The target is a toxin from Actinomycetota, possibly a single domain of it: MAIEWATSADKHGIDRDDALHAIENAVYVEQEFDEPRVPGHSKPWLFIGPPRTLGGPLLEVMVEIVPPRGMVVFHVMQARQKHLDRMKDQP

The starting binder is a nanobody, numbered sequentially along its chain: QLQLVESGGGLVQAGGSMRLSCAASRNISNFNMGWHRQAPGKQRELVAKISRTYTFYADSVKGRFTISRDNTKNTVYLQMNSLKVEDTAVYYCAAFDIKSLGSYWGQGTQVTVSS

Computed backbone of the complex, before any changes:
């Protein structure tokens, strides 16, 4: 798994190791949840998962999948309620 | 390929207990495993998740349900205590592999809680 970081991923001051922990331990993953960031790029994925600190607030992490097995993390912050509400699967 | 088969569902009285099992077709030690449920006429919802080092529970089951796994048996469990009628649903085992970005689902097991 190759992981790249856009500068926007650092905007909210979340440690990259906490973002990686959230991806690895995600409680929710939504494939292709939004329109592409850049025309011609893949639709991004949303991960919701915990930071390394026990009891810490869930993080939302957004990535572009880069074939064959890479991703670019472009957004990391404390999960907003609108994304926490998405944690229900659709039938 | 990963195949998941749930078992242990059935009919139980409110206040009772039940344990669900999810047998995996291969080693799951590096997978994020979970249980979801879908009640009639409702959207499927997350119940519990377990990774290598982390567990998560939906608020509606916290304190009543316990997720666990036995990696030597490739099996995930959901212990359900103090069952309520609103816990009635089809329960699905799910797995996510971060290495392949693959998701896998079982076929489900019915849990019916009678008053």
């Amino acid at each position: 798994m190759a992981i790249e970081w856009a500068t926007s991923a650092d905007k909210h001051g979340i440690d990259r190791d906490d973002a990686l922990h959230a991806i690895e331990n995600a409680v929710y993953v939504e494939q292709e949840f939004d329109e592409p960031r850049v025309p011609g790029h893949s639709k991004p994925w949303l991960f919701i998962g915990p930071p390394r600190t026990l009891g810490g607030p869930l993080l939302e992490v957004m990535v572009e999948i880069v074939p064959p097995r890479g991703m670019v993390v472009f957004h990391v912050m404390q999960a907003r309620q609108k994304h926490l509400d998405r944690m229900k699967d659709q039938p | 390929q990963l195949q998941l088969v749930e078992s242990g569902g059935g009919l139980v009285q409110a206040g009772g207990s039940m344990r669900l099992s999810c047998a995996a077709s291969r080693n799951i030690s590096n997978f994020n495993m979970g249980w979801h449920r879908q009640a009639p006429g409702k959207q499927r919802e997350l119940v519990a998740k377990i990774s290598r080092t982390y567990t998560f529970y939906a608020d509606s089951v916290k304190g009543r349900f316990t997720i666990s796994r036995d990696n030597t048996k490739n099996t995930v469990y959901l212990q359900m205590n103090s069952l309520k009628v609103e816990d009635t649903a089809v329960y699905y085992c799910a797995a996510f592999d971060i290495k392949s970005l693959g998701s896998y689902w079982g076929q489900g097991t019915q849990v019916t809680v009678s008053s």

All structures here are predicted, and the binding outcomes are computed from them rather than measured.

What does Y54I/I98L/L101Q/S103D do to the starting nanobody?

Prediction: This mutant is computed to be strongly unfavorable, so the starting design remains the running best. In that design, binder Y54 lies against target N25, V27 and P50. In the CDR3 loop, I98 meets target I23 and F47, L101 meets target M1, W45 and I65, and S103 grazes target Q31. The mutant cannot be placed reliably on the toxin. Putting polar glutamine in a hydrophobic patch is a plausible cost, as is losing the tyrosine ring.

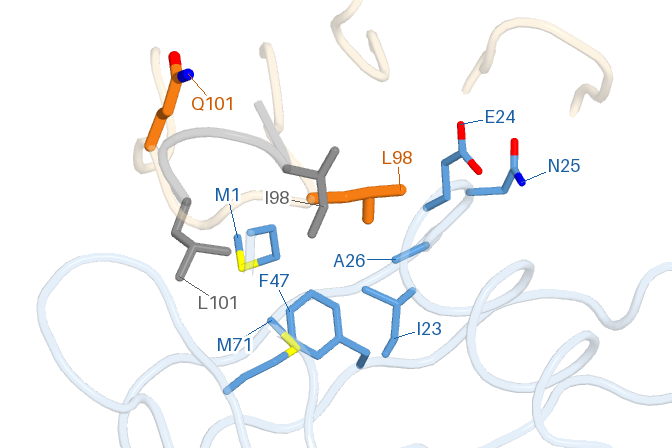
I98L and L101Q overlaid on the earlier pose near target M1, I23 and F47, with old side chains gray, new ones orange and target residues blue. These views use one predicted model apiece and draw its polar contacts as dashes; some don't hold up in repeat predictions, and the text doesn't count them.

How does S51T/T53N/F56Y/S103T fare?

Prediction: The combination is computed to be favorable and becomes the running best. In the binder's CDR2, T51 keeps the hydrogen bond to target N25, while N53 turns a glancing contact with that residue into packing and a backbone hydrogen bond. Binder Y56 still covers target V27 and M87, and T103 stays peripheral. Closer engagement of N25 may explain the gain, though other contacts shift too, with binder I98 leaving target I23 and F47 for E24.

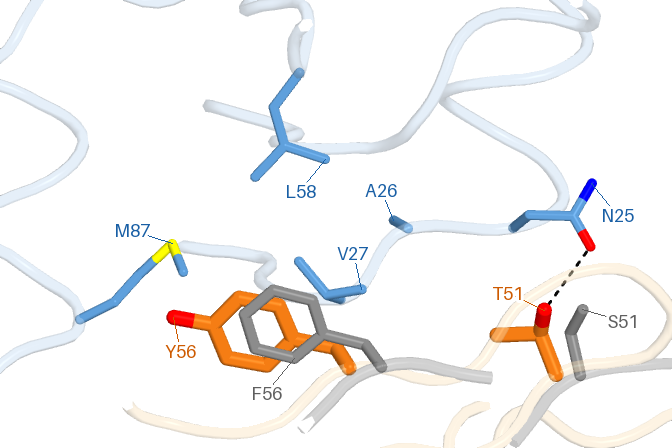
F56Y and S51T beside target N25, V27, L58 and M87.

What happens when M33I/T55I/I98L/K99E is added?

Prediction: This set is computed to be favorable, and all four mutations carry forward. Binder L98 reaches target I23 as well as E24, and E99 brushes target R69, whose positive charge may suit glutamate better than lysine. Binder positions 33 and 55 make no lasting contact before or after. In the nanobody framework, L46 gains a backbone hydrogen bond with target M87. No single mutation can take the credit.

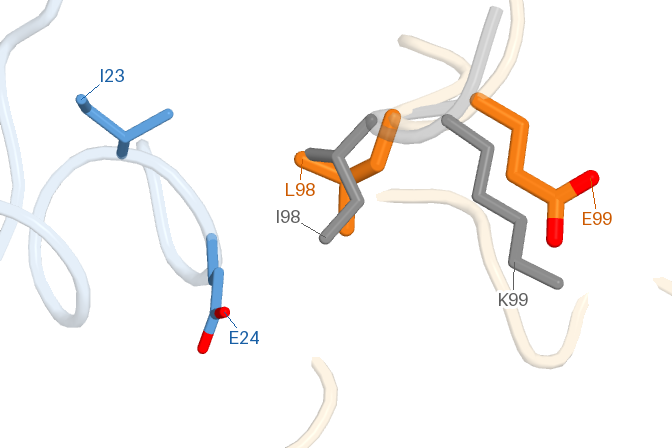
I98L and K99E with target I23 and E24.

Where does R52N/N53Y/Y56E/S100E lead?

Prediction: It is computed to be far less favorable than the running best and is dropped. No dependable binding arrangement emerges. Beforehand, binder N53 hydrogen-bonds to target N25 and Y56 rests on target V27 and M87, while binder R52 and S100 make little or no contact. A bulky ring at 53 could crowd the polar site, and glutamate at 56 would bring charge onto a greasy surface.

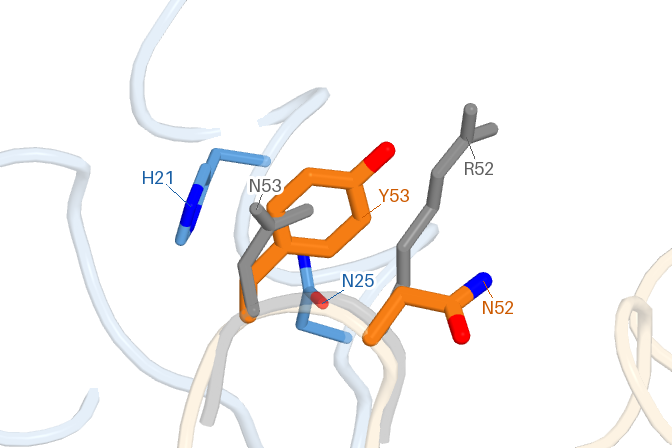
N53Y and R52N laid onto the earlier pose, near target H21 and N25.

What is the effect of N32I/T51Y/Y56S/L98N?

Prediction: The mutant is computed to be unfavorable by a wide margin, leaving the running best as it is. Its position on the toxin is uncertain, but each replaced residue has a job. Binder N32 hydrogen-bonds to the backbone of target E24 and A26, which an isoleucine side chain cannot do. Tyrosine at 51 may be too large beside target N25, and the small polar residues at 56 and 98 probably give up hydrophobic packing.

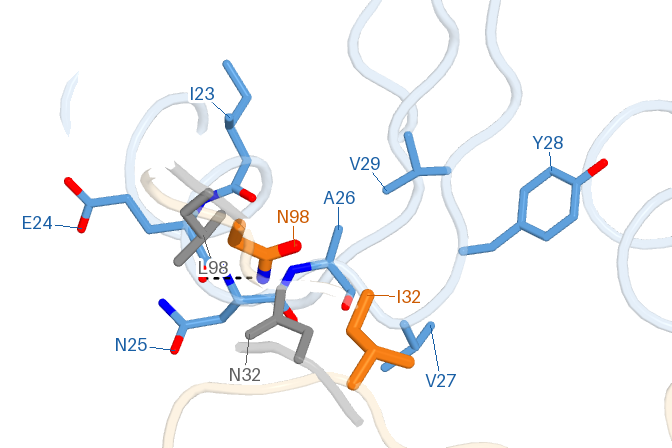
L98N and N32I with the target stretch from I23 to V29.

What does S100L do alone?

Prediction: It is computed to be neutral and is not kept. Binder S100 has no steady partner, whereas leucine lies against target R69. An arginine's carbon chain can offer a surface for leucine, but the added contact brings no clear benefit here.

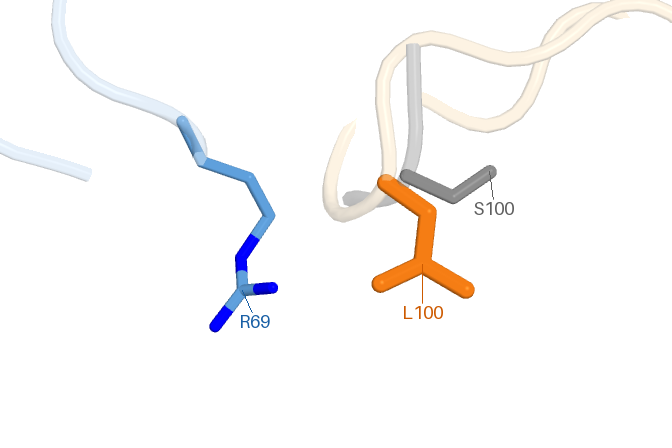
S100L next to target R69.

How does N32Q/N53R/L98D/E99F compare with the running best?

Prediction: These mutations are computed to be highly unfavorable and are discarded. With no trustworthy model of the complex, the old contacts are the only guide. Aspartate at binder position 98 would replace leucine's packing against target I23 and E24 with a negative charge beside that glutamate. Longer side chains at 32 and 53 might also disturb the hydrogen bonds to target E24, N25 and A26.

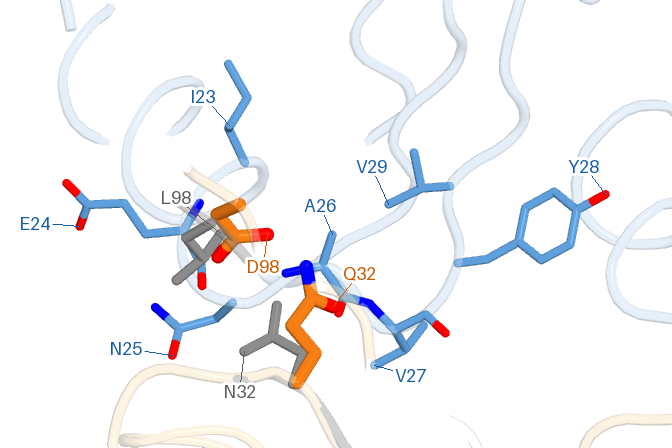
N32Q and L98D superimposed on the earlier pose, along target I23 to V29.

What comes of E99S/S100T?

Prediction: The pair is computed to make little difference, and the running best stands. Binder residue 99 only skims target R69 as either glutamate or serine, and T100 adds a similarly faint touch. This part of the loop seems to tolerate change.

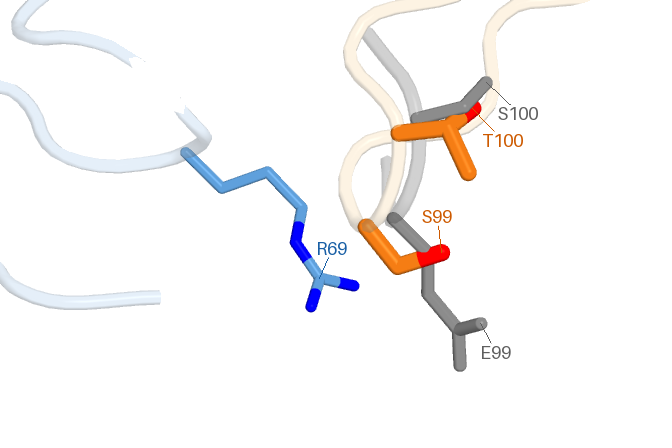
E99S and S100T near target R69.

How does the nanobody respond to R52Y/Y54F/Y56H/L101N?

Prediction: The result is computed to be sharply unfavorable, so none of these is retained. The mutant has no well-defined placement. In the running best, binder Y54 covers target V27, P50 and L58, Y56 covers target V27 and M87, and R52 sits at the margin. Binder L101 contacts target M1, W45 and I65, and an amide there again accompanies a large loss. That suggests the patch needs a nonpolar partner, although neither mutant isolates the effect.

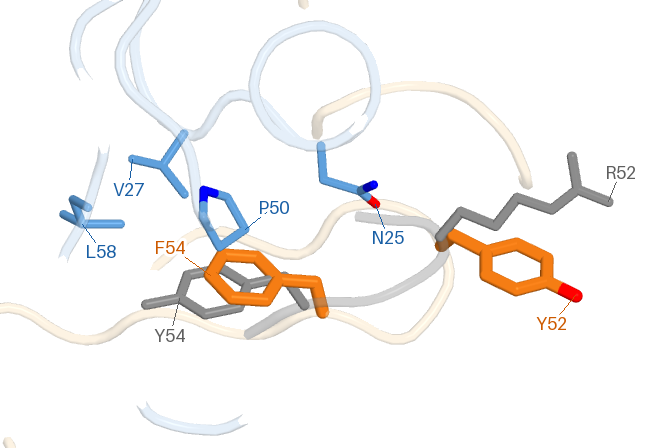
Y54F and R52Y placed on the earlier pose, with target N25, V27, P50 and L58.

What about the single mutation N30D?

Prediction: N30D is computed to be favorable and joins the running best. Neither asparagine nor aspartate at this CDR1 position holds a contact with the toxin. Elsewhere, binder L98 gains packing against target F47. The effect may be indirect, but the contacts do not show how it arises.

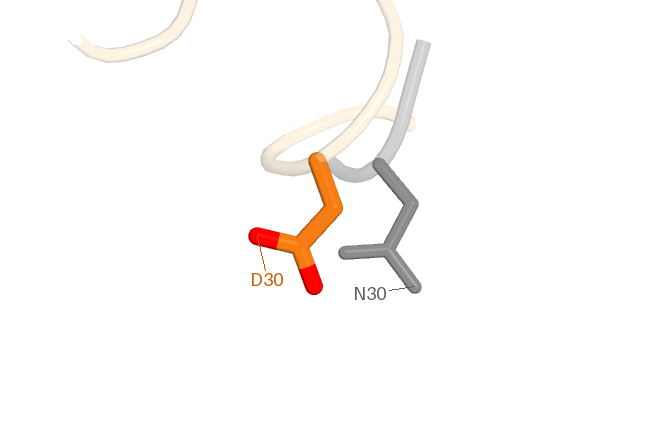
N30D, with no target residue close enough to draw.

What follows from K49F/R52T/N53H/F96I?

Prediction: This mutant is computed to be strongly unfavorable and is set aside. The nanobody shifts on the toxin. Binder F96 sits against target V29, W45 and F47, but I96 meets target V27, Y28 and V29, leaving W45 and F47 behind. Binder H53 loses the backbone hydrogen bond to target N25, T52 makes no steady contact, and F49 stays on target V27. The bond between binder L46 and target M87 also disappears. New framework contacts with target K88 apparently cannot offset these losses.

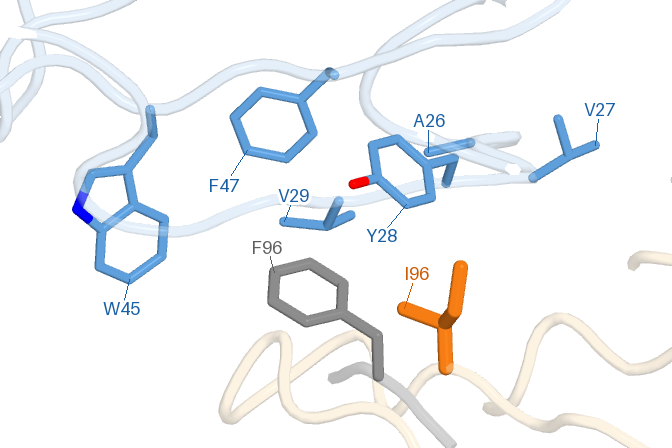
F96I among target V27, Y28, V29, W45 and F47.

How does N53D/D97S turn out?

Prediction: It is computed to be about level with the running best, which stays in place. Binder D53 no longer packs against target N25 but preserves the backbone hydrogen bond, a link that does not require an amide side chain. Binder position 97 has no stable target contact in either form.

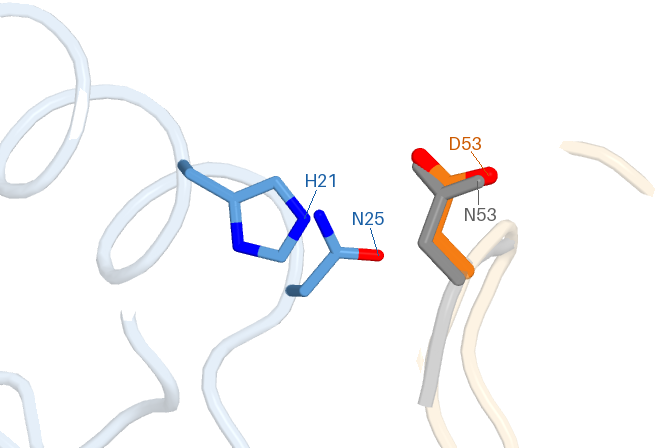
N53D beside target H21 and N25.

What does K49A/T51D/Y56F/L98H bring?

Prediction: Together these are computed to be very unfavorable, and the running best is unchanged. The mutant's binding mode is unresolved. Binder L98 by now touches target M1, I23, E24 and F47, a largely nonpolar site that histidine may fit poorly. The other mutations could weaken binder K49's packing against target V27 or T51's hydrogen bond to target N25. Phenylalanine at 56 is a less likely culprit, since it packs against target V27 and M87 in the starting design.

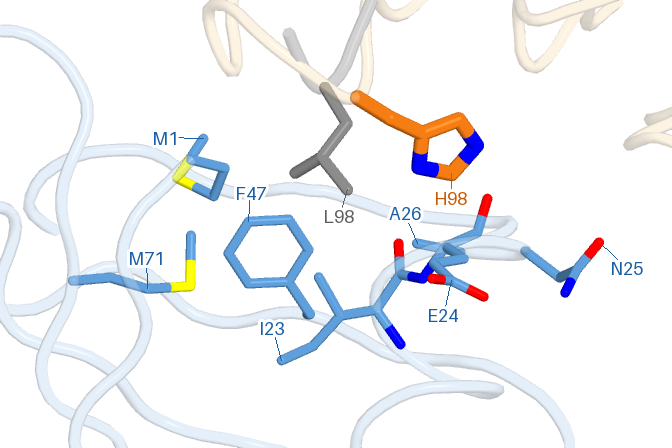
L98H overlaid on the earlier pose, near target M1, I23, E24 and F47.

What happens with S100L/G102E?

Prediction: The double mutant is computed to be favorable and takes over as the running best. Binder L100 again leans on target R69, while E102, like the glycine before it, has no regular partner. In the framework, H36 and R44 gain hydrogen bonds to target Q90 and Q43 meets target D89. Binder L101 loses target M1, and W105 loses target P91. Because S100L alone is neutral in an earlier background, G102E or the pairing may be responsible, perhaps by restricting the loop's flexibility.

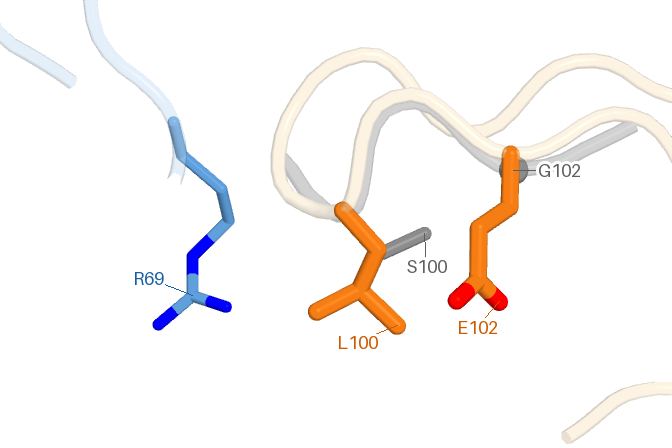
S100L and G102E with target R69.

What is the outcome of T103H?

Prediction: The change is computed to be neutral, so threonine stays. Where binder T103 only grazes target Q31, histidine packs against target V29 and Q31 and hydrogen-bonds to the V29 backbone. Binder L101 also regains target M1. The contacts do not explain why this yields no advantage.

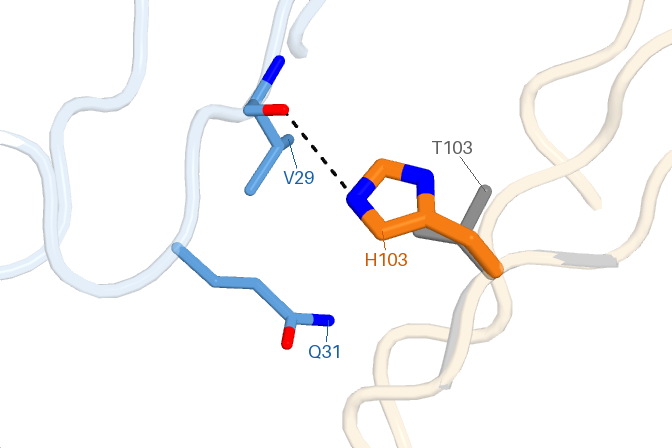
T103H alongside target V29 and Q31.

How does R52K/N53D/E99S/L100A perform?

Prediction: This mutant is computed to be roughly equivalent to the running best and is not adopted. Binder K52 remains at the fringe of target N25, and D53 keeps its backbone hydrogen bond to that residue. Binder A100 gives up most of the contact with target R69, but S99 bonds to the arginine through its backbone, and L101 recovers target M1. These small changes may cancel out.

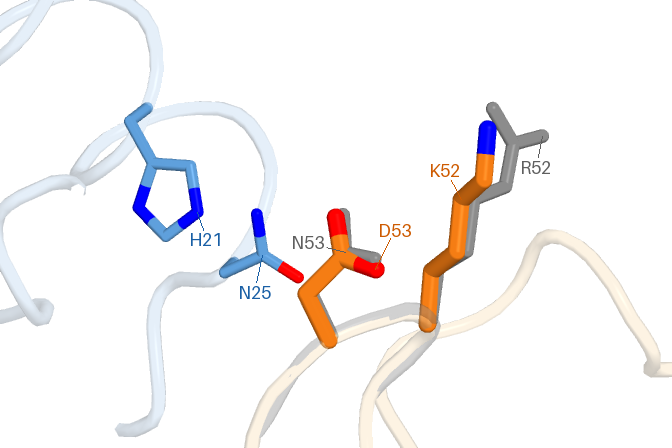
N53D and R52K near target H21 and N25.

The best design overall carries N30D/M33I/S51T/T53N/T55I/F56Y/I98L/K99E/S100L/G102E/S103T and is computed to be far more favorable than the start.

Its sequence is: QLQLVESGGGLVQAGGSMRLSCAASRNISDFNIGWHRQAPGKQRELVAKITRNYIYYADSVKGRFTISRDNTKNTVYLQMNSLKVEDTAVYYCAAFDLELLETYWGQGTQVTVSS

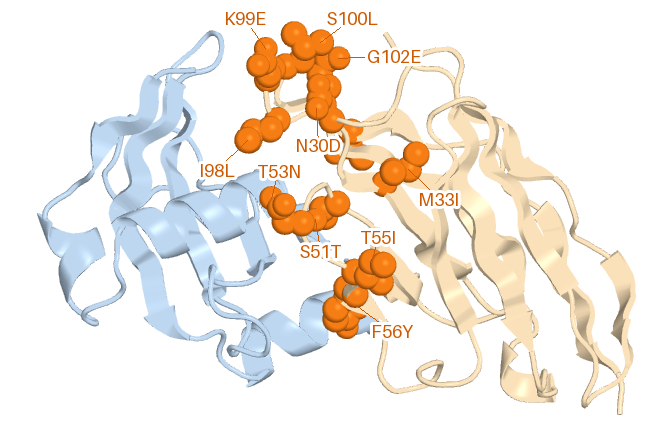
The final complex, with the target pale blue, the binder pale orange and side chains that differ from the start as orange spheres.

For this toxin, the predictions favor a binder that covers two hydrophobic surfaces. In CDR3, aromatic F96 and leucines at 98 and 101 meet target M1, I23, V29, W45, F47 and I65. In CDR2, tyrosines at 54 and 56 cover target V27, P50, L58 and M87. Alongside these, the predictions favor compact polar residues, with binder N32, T51 and either asparagine or aspartate at 53 hydrogen-bonding to the target stretch from E24 to A26. The framework contributes as well, with H36 and residues 43 to 46 holding target M87 to Q90.

Binder positions 97, 99, 100 and 103 accept some variety, and extra contacts there do not necessarily improve predicted binding. Positions outside the contact surface deserve attention, as N30D shows. The changes to avoid appear to be charged or small polar residues on the hydrophobic surfaces, loss of the ring at 96, and bulky residues facing target N25. Those cautions are inferences, since every large predicted loss comes from several mutations made together.